A leucine in a loop of ribosomal protein S9, from Euphyllophyta, lies at the heart of the site explored here, with glycines, prolines and charged residues around it. The binder is a nanobody. Every structure and outcome below is a model's prediction of the interface, and none is an experimental measurement.

Target sequence: MAEKAVESVQCFGRKKTAVAVTHCKRGRGLIKINGCPIELVEPEILRFKAVEPILLLGRHRFAGVDMRIRVKGGGHTSQIYAIRQSIAKALVAFYQKYVDEQSKKDIKDVLAK

Starting nanobody: QVQLQESGGGLVQAGGSLRLSCAASGTIYNINWMGWYRQAPGKERELVAGIDDDGETNYADSVKGRFTISRDNAKNTVYLQMNSLKPEDTAVYYCAVLPRLRGRPGVYPSYWGQGTQVTVSS

Numbering runs sequentially along each chain, not by an antibody scheme. Mutations are always in the binder, and target residues are labelled as such.

At the start, binder W33, S110 and W112 surround that leucine, target L40, while Y37 hydrogen-bonds to its backbone. Binder R45 pairs with target E42, and the acidic CDR2 faces target R28, K32 and R68. Each mutant is built on and compared with the reference, the best design so far.

## Mutant 1: two CDR3 contacts

L98→K and Y108→Q change CDR3. L98 rests against target P37 and E39, while Y108 covers target G29 and hydrogen-bonds to the backbone of target R28. Checked in silico, the pair looks like a major downgrade. The model cannot place the mutant reliably, perhaps because flexible polar chains replace two largely nonpolar contact surfaces. The starting design remains the reference.

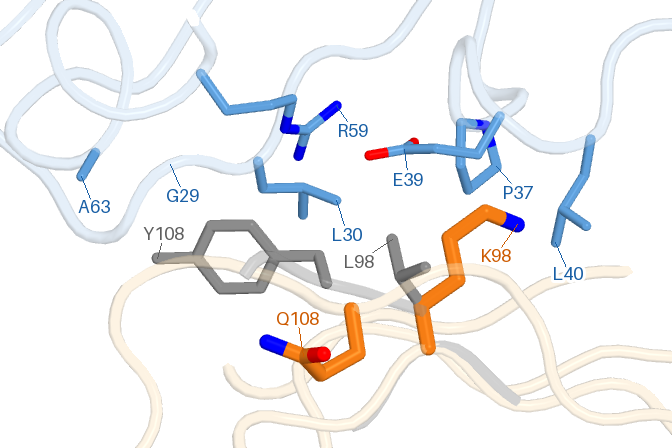
L98→K and Y108→Q are laid onto the reference pose near target G29, P37 and E39, with old side chains gray, new ones orange and target residues blue. The close-ups each come from a single predicted structure, whose polar contacts are dashed; the description keeps to bonds found in a majority of the models.

## Mutant 2: a pair of isoleucines

N58→I alters a CDR2 residue touching target G35, and S110→I a CDR3 residue touching target L40. With these mutations, predicted association deteriorates, and neither is kept. Both contacts survive and I110 also reaches target E39, but binder Y37 loses its hydrogen bond and L47 leaves target C36. The branched side chains may disturb the fit of the framework.

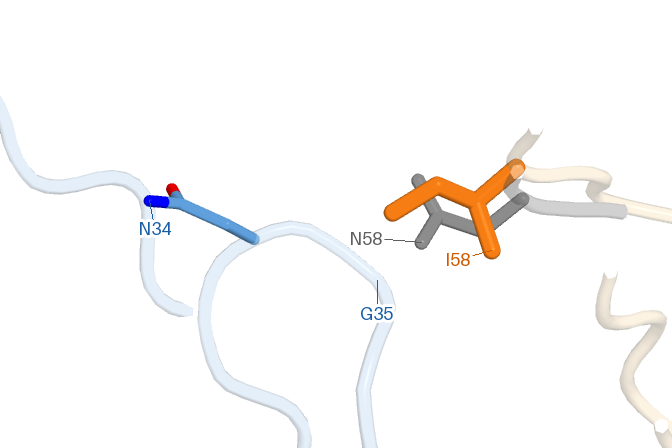
N58→I is shown beside target N34 and G35.

## Mutant 3: the acids of CDR2

D54→L and E56→P remove salt bridges, from D54 to target R28 and from E56 to target K32 and R68. Swapped into the reference, they impair predicted binding and are dropped. No dependable pose emerges. Losing both charges could matter, but so could proline's constraint on the backbone.

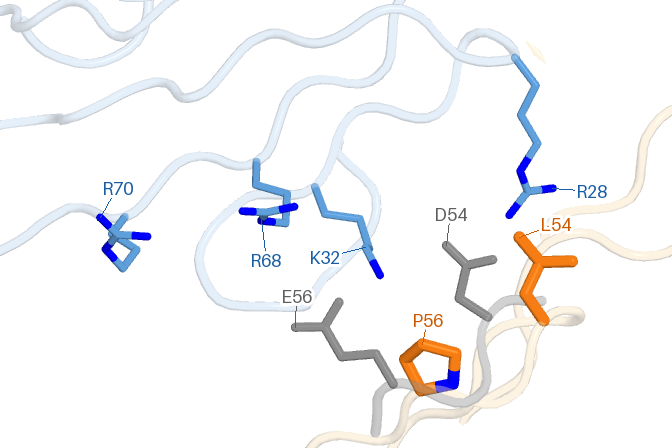
E56→P and D54→L are shown with target R28, K32, R68 and R70.

## Mutant 4: CDR3 away from the surface

P99→V and V107→N replace residues that make no lasting contact with the target. As a result, predicted affinity rises, and this mutant becomes the reference. The new residues make no contact either, but binder N32 and Y108 now meet target L30, and W33 hydrogen-bonds to the backbone of target G35. CDR3 may settle differently, which would offset the lost salt bridges from D54 to target R28 and from E56 to target K32.

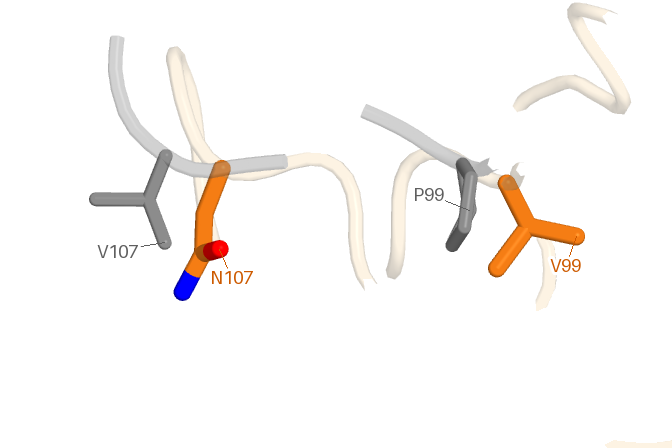
P99→V and V107→N are shown with no target residue close enough to draw.

## Mutant 5: CDR1 and an arginine

Y29→E, N30→T and W33→I in CDR1 come with R100→E in CDR3. Y29 is off the interface, N30 and R100 graze target R28, and W33 lies against target P37 and L40 while bonding to target G35. Per the model, the set probably impairs recognition severely, so it is discarded. The binder has no convincing placement. Loss of the broad tryptophan ring is a plausible cause, though it is not isolated here.

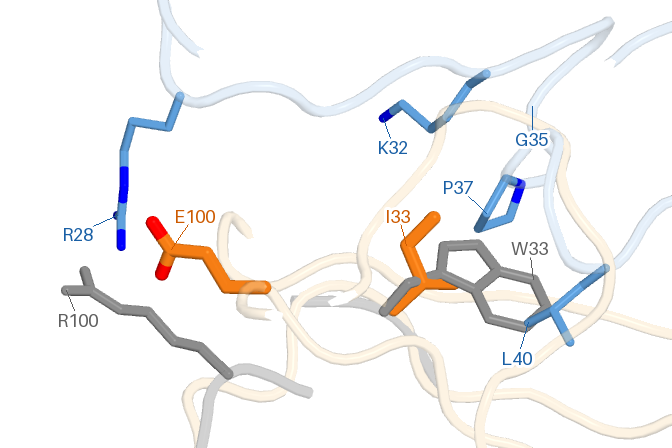
W33→I and R100→E are overlaid on the reference pose near target R28, G35, P37 and L40.

## Mutant 6: positions 34 and 100

M34→E changes a CDR1 residue with no target contact, and R100→L one that brushes target R28. The expected effect on affinity is detrimental, and the reference stands. L100 lies against target R28 and E34 stays off the interface, so the contacts do not explain the loss. Position 34 usually points into a nanobody's core, where a charge would be costly.

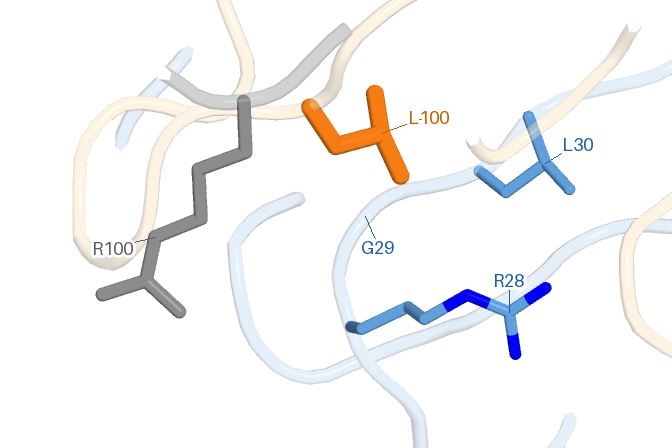
R100→L is shown near target R28, G29 and L30.

## Mutant 7: all three loops

This mutant carries Y29→K, D54→K, R100→M and S110→L. Y29 makes no contact, D54 and R100 skim target R68 and R28 respectively, and S110 touches target L40. In silico, this looks like a steep downgrade, and nothing is retained. The pose becomes uncertain. Lysines near a basic surface and extra bulk beside target L40 are both possible culprits.

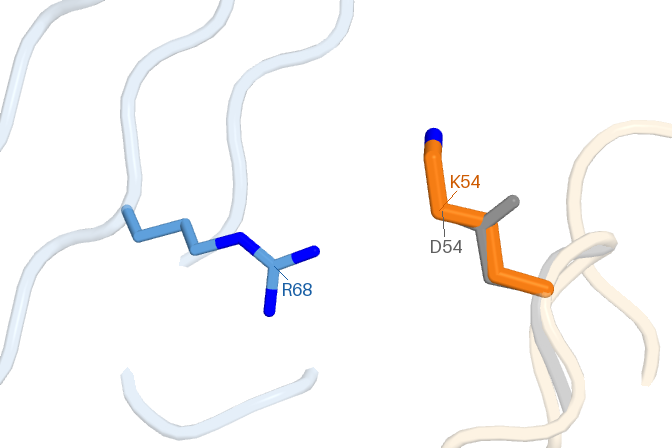
D54→K is laid onto the reference pose near target R68.

## Mutant 8: tyrosine and leucine

N32→Y replaces a CDR1 contact with target L30, and R100→L again replaces the light touch on target R28. With the pair, modelled association weakens, so the reference is unchanged. Y32 turns to target R28, L100 makes no contact, and Y108 lets go of target L30. Uncovering that leucine may contribute, despite a restored salt bridge from E56 to target K32.

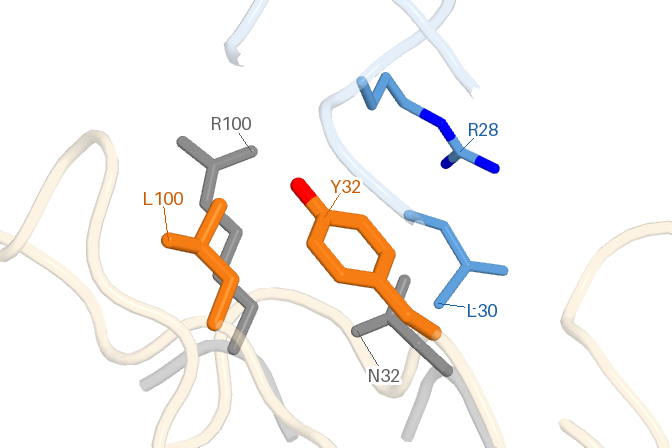
N32→Y and R100→L are shown with target R28 and L30.

## Mutant 9: glutamine and glutamate

N58→Q lengthens the side chain against target G35, and R100→E reverses the charge beside target R28. Swapped into the reference, they leave predicted binding about the same and are not adopted. Q58 hydrogen-bonds to the backbone of target N34, and E100 forms a salt bridge with target R28. However, D52 loses its bridge to target K32 and Y108 its bond to target R28, so gains and losses may cancel.

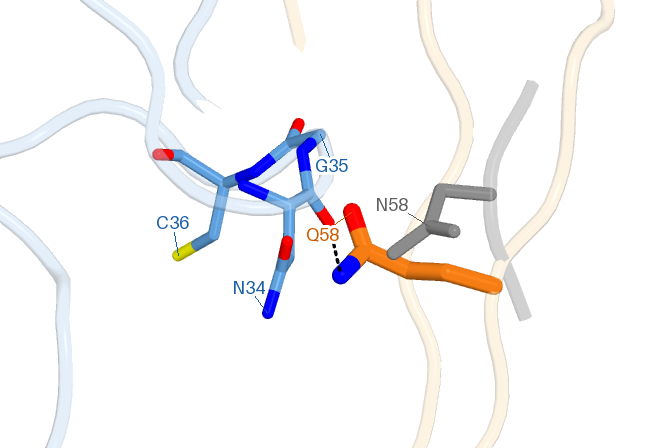
N58→Q is shown beside target N34, G35 and C36.

## Mutant 10: the aromatics of CDR1

Y29→R changes a residue off the interface, while W33→F shrinks the ring that contacts target G35, P37 and L40. As a result, computed affinity falls, and both are set aside. R29 touches nothing on the target. F33 still meets target P37 and L40 but lacks the ring NH needed to bond to target G35, suggesting that tryptophan supplies more than nonpolar surface.

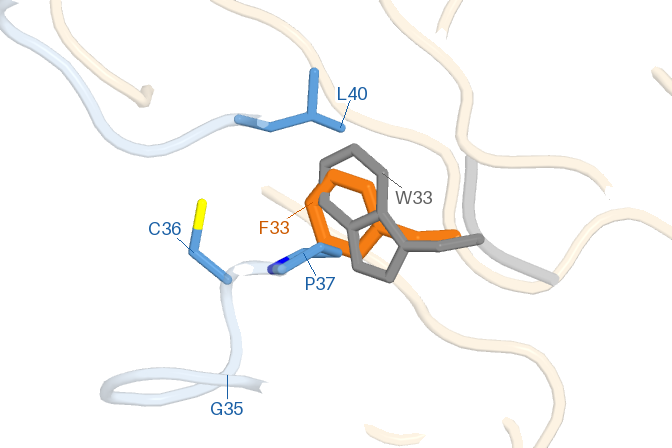
W33→F is shown with target G35, C36, P37 and L40.

## Mutant 11: moving a hydroxyl

N32→Y comes with Y108→F. Both old residues touch target L30, and Y108 also bonds to the backbone of target R28. Per the model, recognition probably stays intact, and the reference is retained. Y32 moves to target R28, while F108 gives up the hydrogen bond but spreads over target R28, G29 and L30. The ring at 108 may therefore matter more than its hydroxyl.

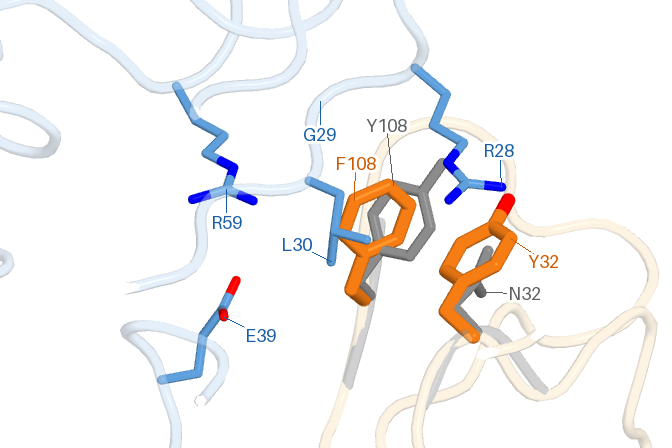
Y108→F and N32→Y are shown near target R28, G29 and L30.

## Mutant 12: CDR1 and CDR3 together

The mutations are N32→Y, M34→E, V99→L and S110→R. N32 touches target L30, S110 touches target L40, and the other two make no contact. The predicted effect on affinity is detrimental, and none is carried forward. The binder shifts, with W33 and Y37 losing their hydrogen bonds to the target backbone. R110 still meets target L40 but lies near target R47, so repulsion may add to the cost of a possibly buried E34.

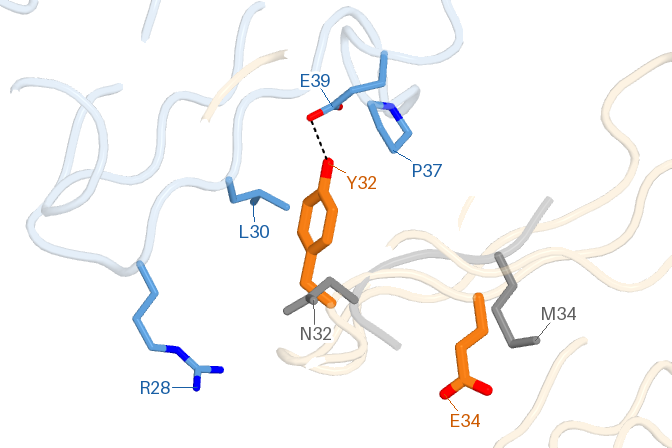
N32→Y and M34→E are shown with target R28, L30, P37 and E39.

## Mutant 13: charge and flexibility

E56→R removes a CDR2 salt bridge to target R68, and P109→G replaces a CDR3 proline with no target contact. Checked in silico, the pair looks like an upgrade and becomes the reference. Neither new residue holds a contact, but binder W33 now reaches target C36 and A96 reaches target L40. A more flexible CDR3 may allow closer seating, though the two mutations cannot be separated.

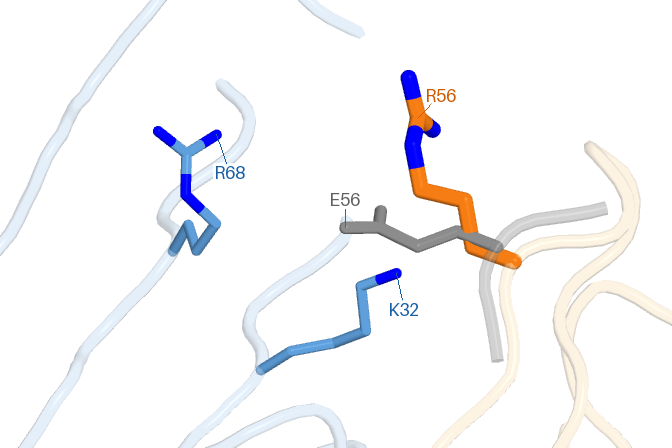
E56→R is shown with target K32 and R68.

## Mutant 14: around the rim

N30→Y and N32→T in CDR1 join V97→I and N107→H in CDR3. N32 touches target L30, V97 grazes target L40, and N30 and N107 have no stable partner. With all four, predicted association improves, giving a new reference. H107 settles against target R59, which also hydrogen-bonds to the backbone of binder G106. T32 and I97 make only glancing contacts and Y30 none, so the new hold on this helix residue is the likeliest explanation.

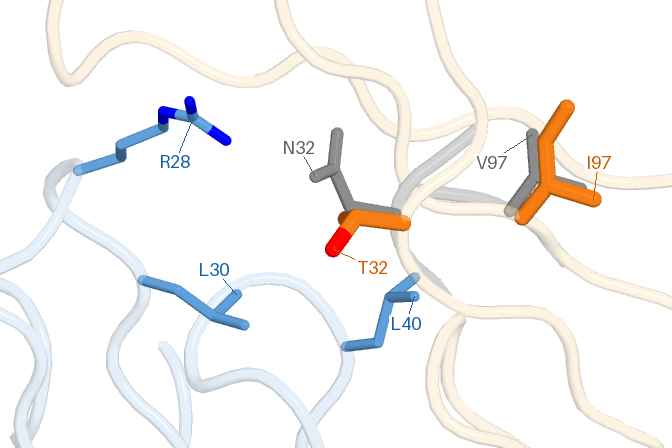
N32→T and V97→I are shown with target R28, L30 and L40.

## Mutant 15: revisiting earlier residues

Y29→F accompanies three returns to the starting sequence: R56→E, H107→V and G109→P. Of the old residues, only H107 touches the target, at R59. Swapped into the reference, the set impairs predicted binding and is rejected. The CDR2 acids regain salt bridges with target R28, K32 and R68. Yet V107 misses target R59, W33 loses its bond to target G35, and A96 leaves target L40. The bridges apparently cannot make up for that fit.

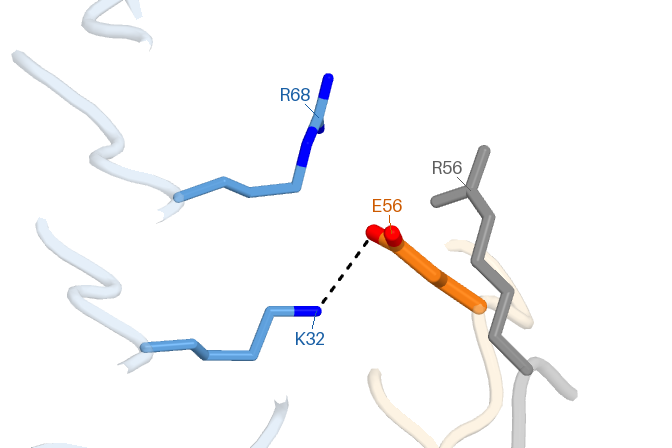
R56→E is shown with target K32 and R68.

## Mutant 16: two large rings

W33→T replaces the ring over target P37 and L40, and Y108→H the one over target G29 and L30. Both old rings also hydrogen-bond to the target backbone. As a result, predicted affinity drops sharply, and the reference stays. The model finds no trustworthy pose, probably because smaller, more polar side chains cannot cover these patches.

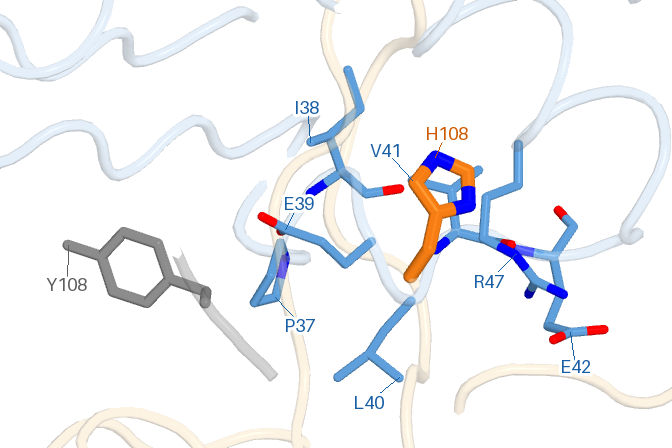
Y108→H is overlaid on the reference pose, with target P37, E39, L40 and E42 among the residues drawn.

## Mutant 17: two small residues

T32→K enlarges a residue that brushes target L30, and G106→N replaces the glycine whose backbone bonds to target R59. Per the model, recognition probably suffers badly, and neither is kept. Binder K32 lies against target L30, but N106 and H107 have no hold on target R59, and Y108 loses its bond to target R28. Glycine may permit a turn that positions this whole stretch, and the lysine may also be unwelcome near basic target residues.

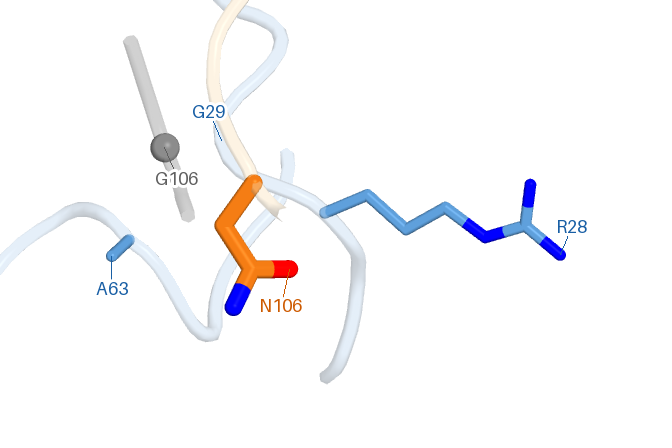
G106→N is shown with target R28, G29 and A63.

## What the target wants

The best design is mutant 14, which has a confidently modelled interface and is predicted to bind far better than the start. It carries N30→Y, N32→T, E56→R, V97→I, P99→V, V107→H and P109→G.

Final nanobody: QVQLQESGGGLVQAGGSLRLSCAASGTIYYITWMGWYRQAPGKERELVAGIDDDGRTNYADSVKGRFTISRDNAKNTVYLQMNSLKPEDTAVYYCAILVRLRGRPGHYGSYWGQGTQVTVSS

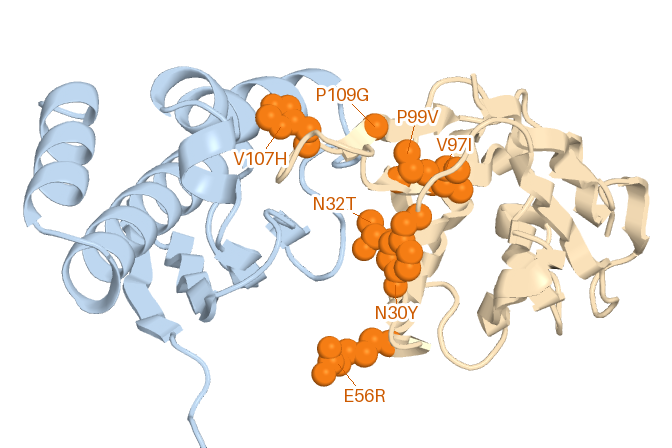
The final complex shows the target in pale blue and the binder in pale orange, with side chains that differ from the start as orange spheres.

The predictions favor a snug, mostly nonpolar enclosure of target P37 and L40, built from binder W33, A96, L98, a small S110 and W112. Tryptophan suits position 33 because it also bonds to target G35. Framework Y37 and R45 secure target L40 and E42, and D52 pairs with target K32. Position 108 favors tyrosine or phenylalanine over target G29 and L30, while G106 and H107 extend the interface to target R59. The improved designs also lack the CDR3 prolines at 99 and, later, 109.

The same predictions argue against smaller residues at 33, small or flexible polar ones at 108, bulk at 110, a charge at 34 and replacing G106, although each was tested only alongside other mutations. Extra salt bridges to the target's basic residues bring no reliable gain. The modelled preference is for close packing and hydrogen bonds to the target's exposed loop backbone.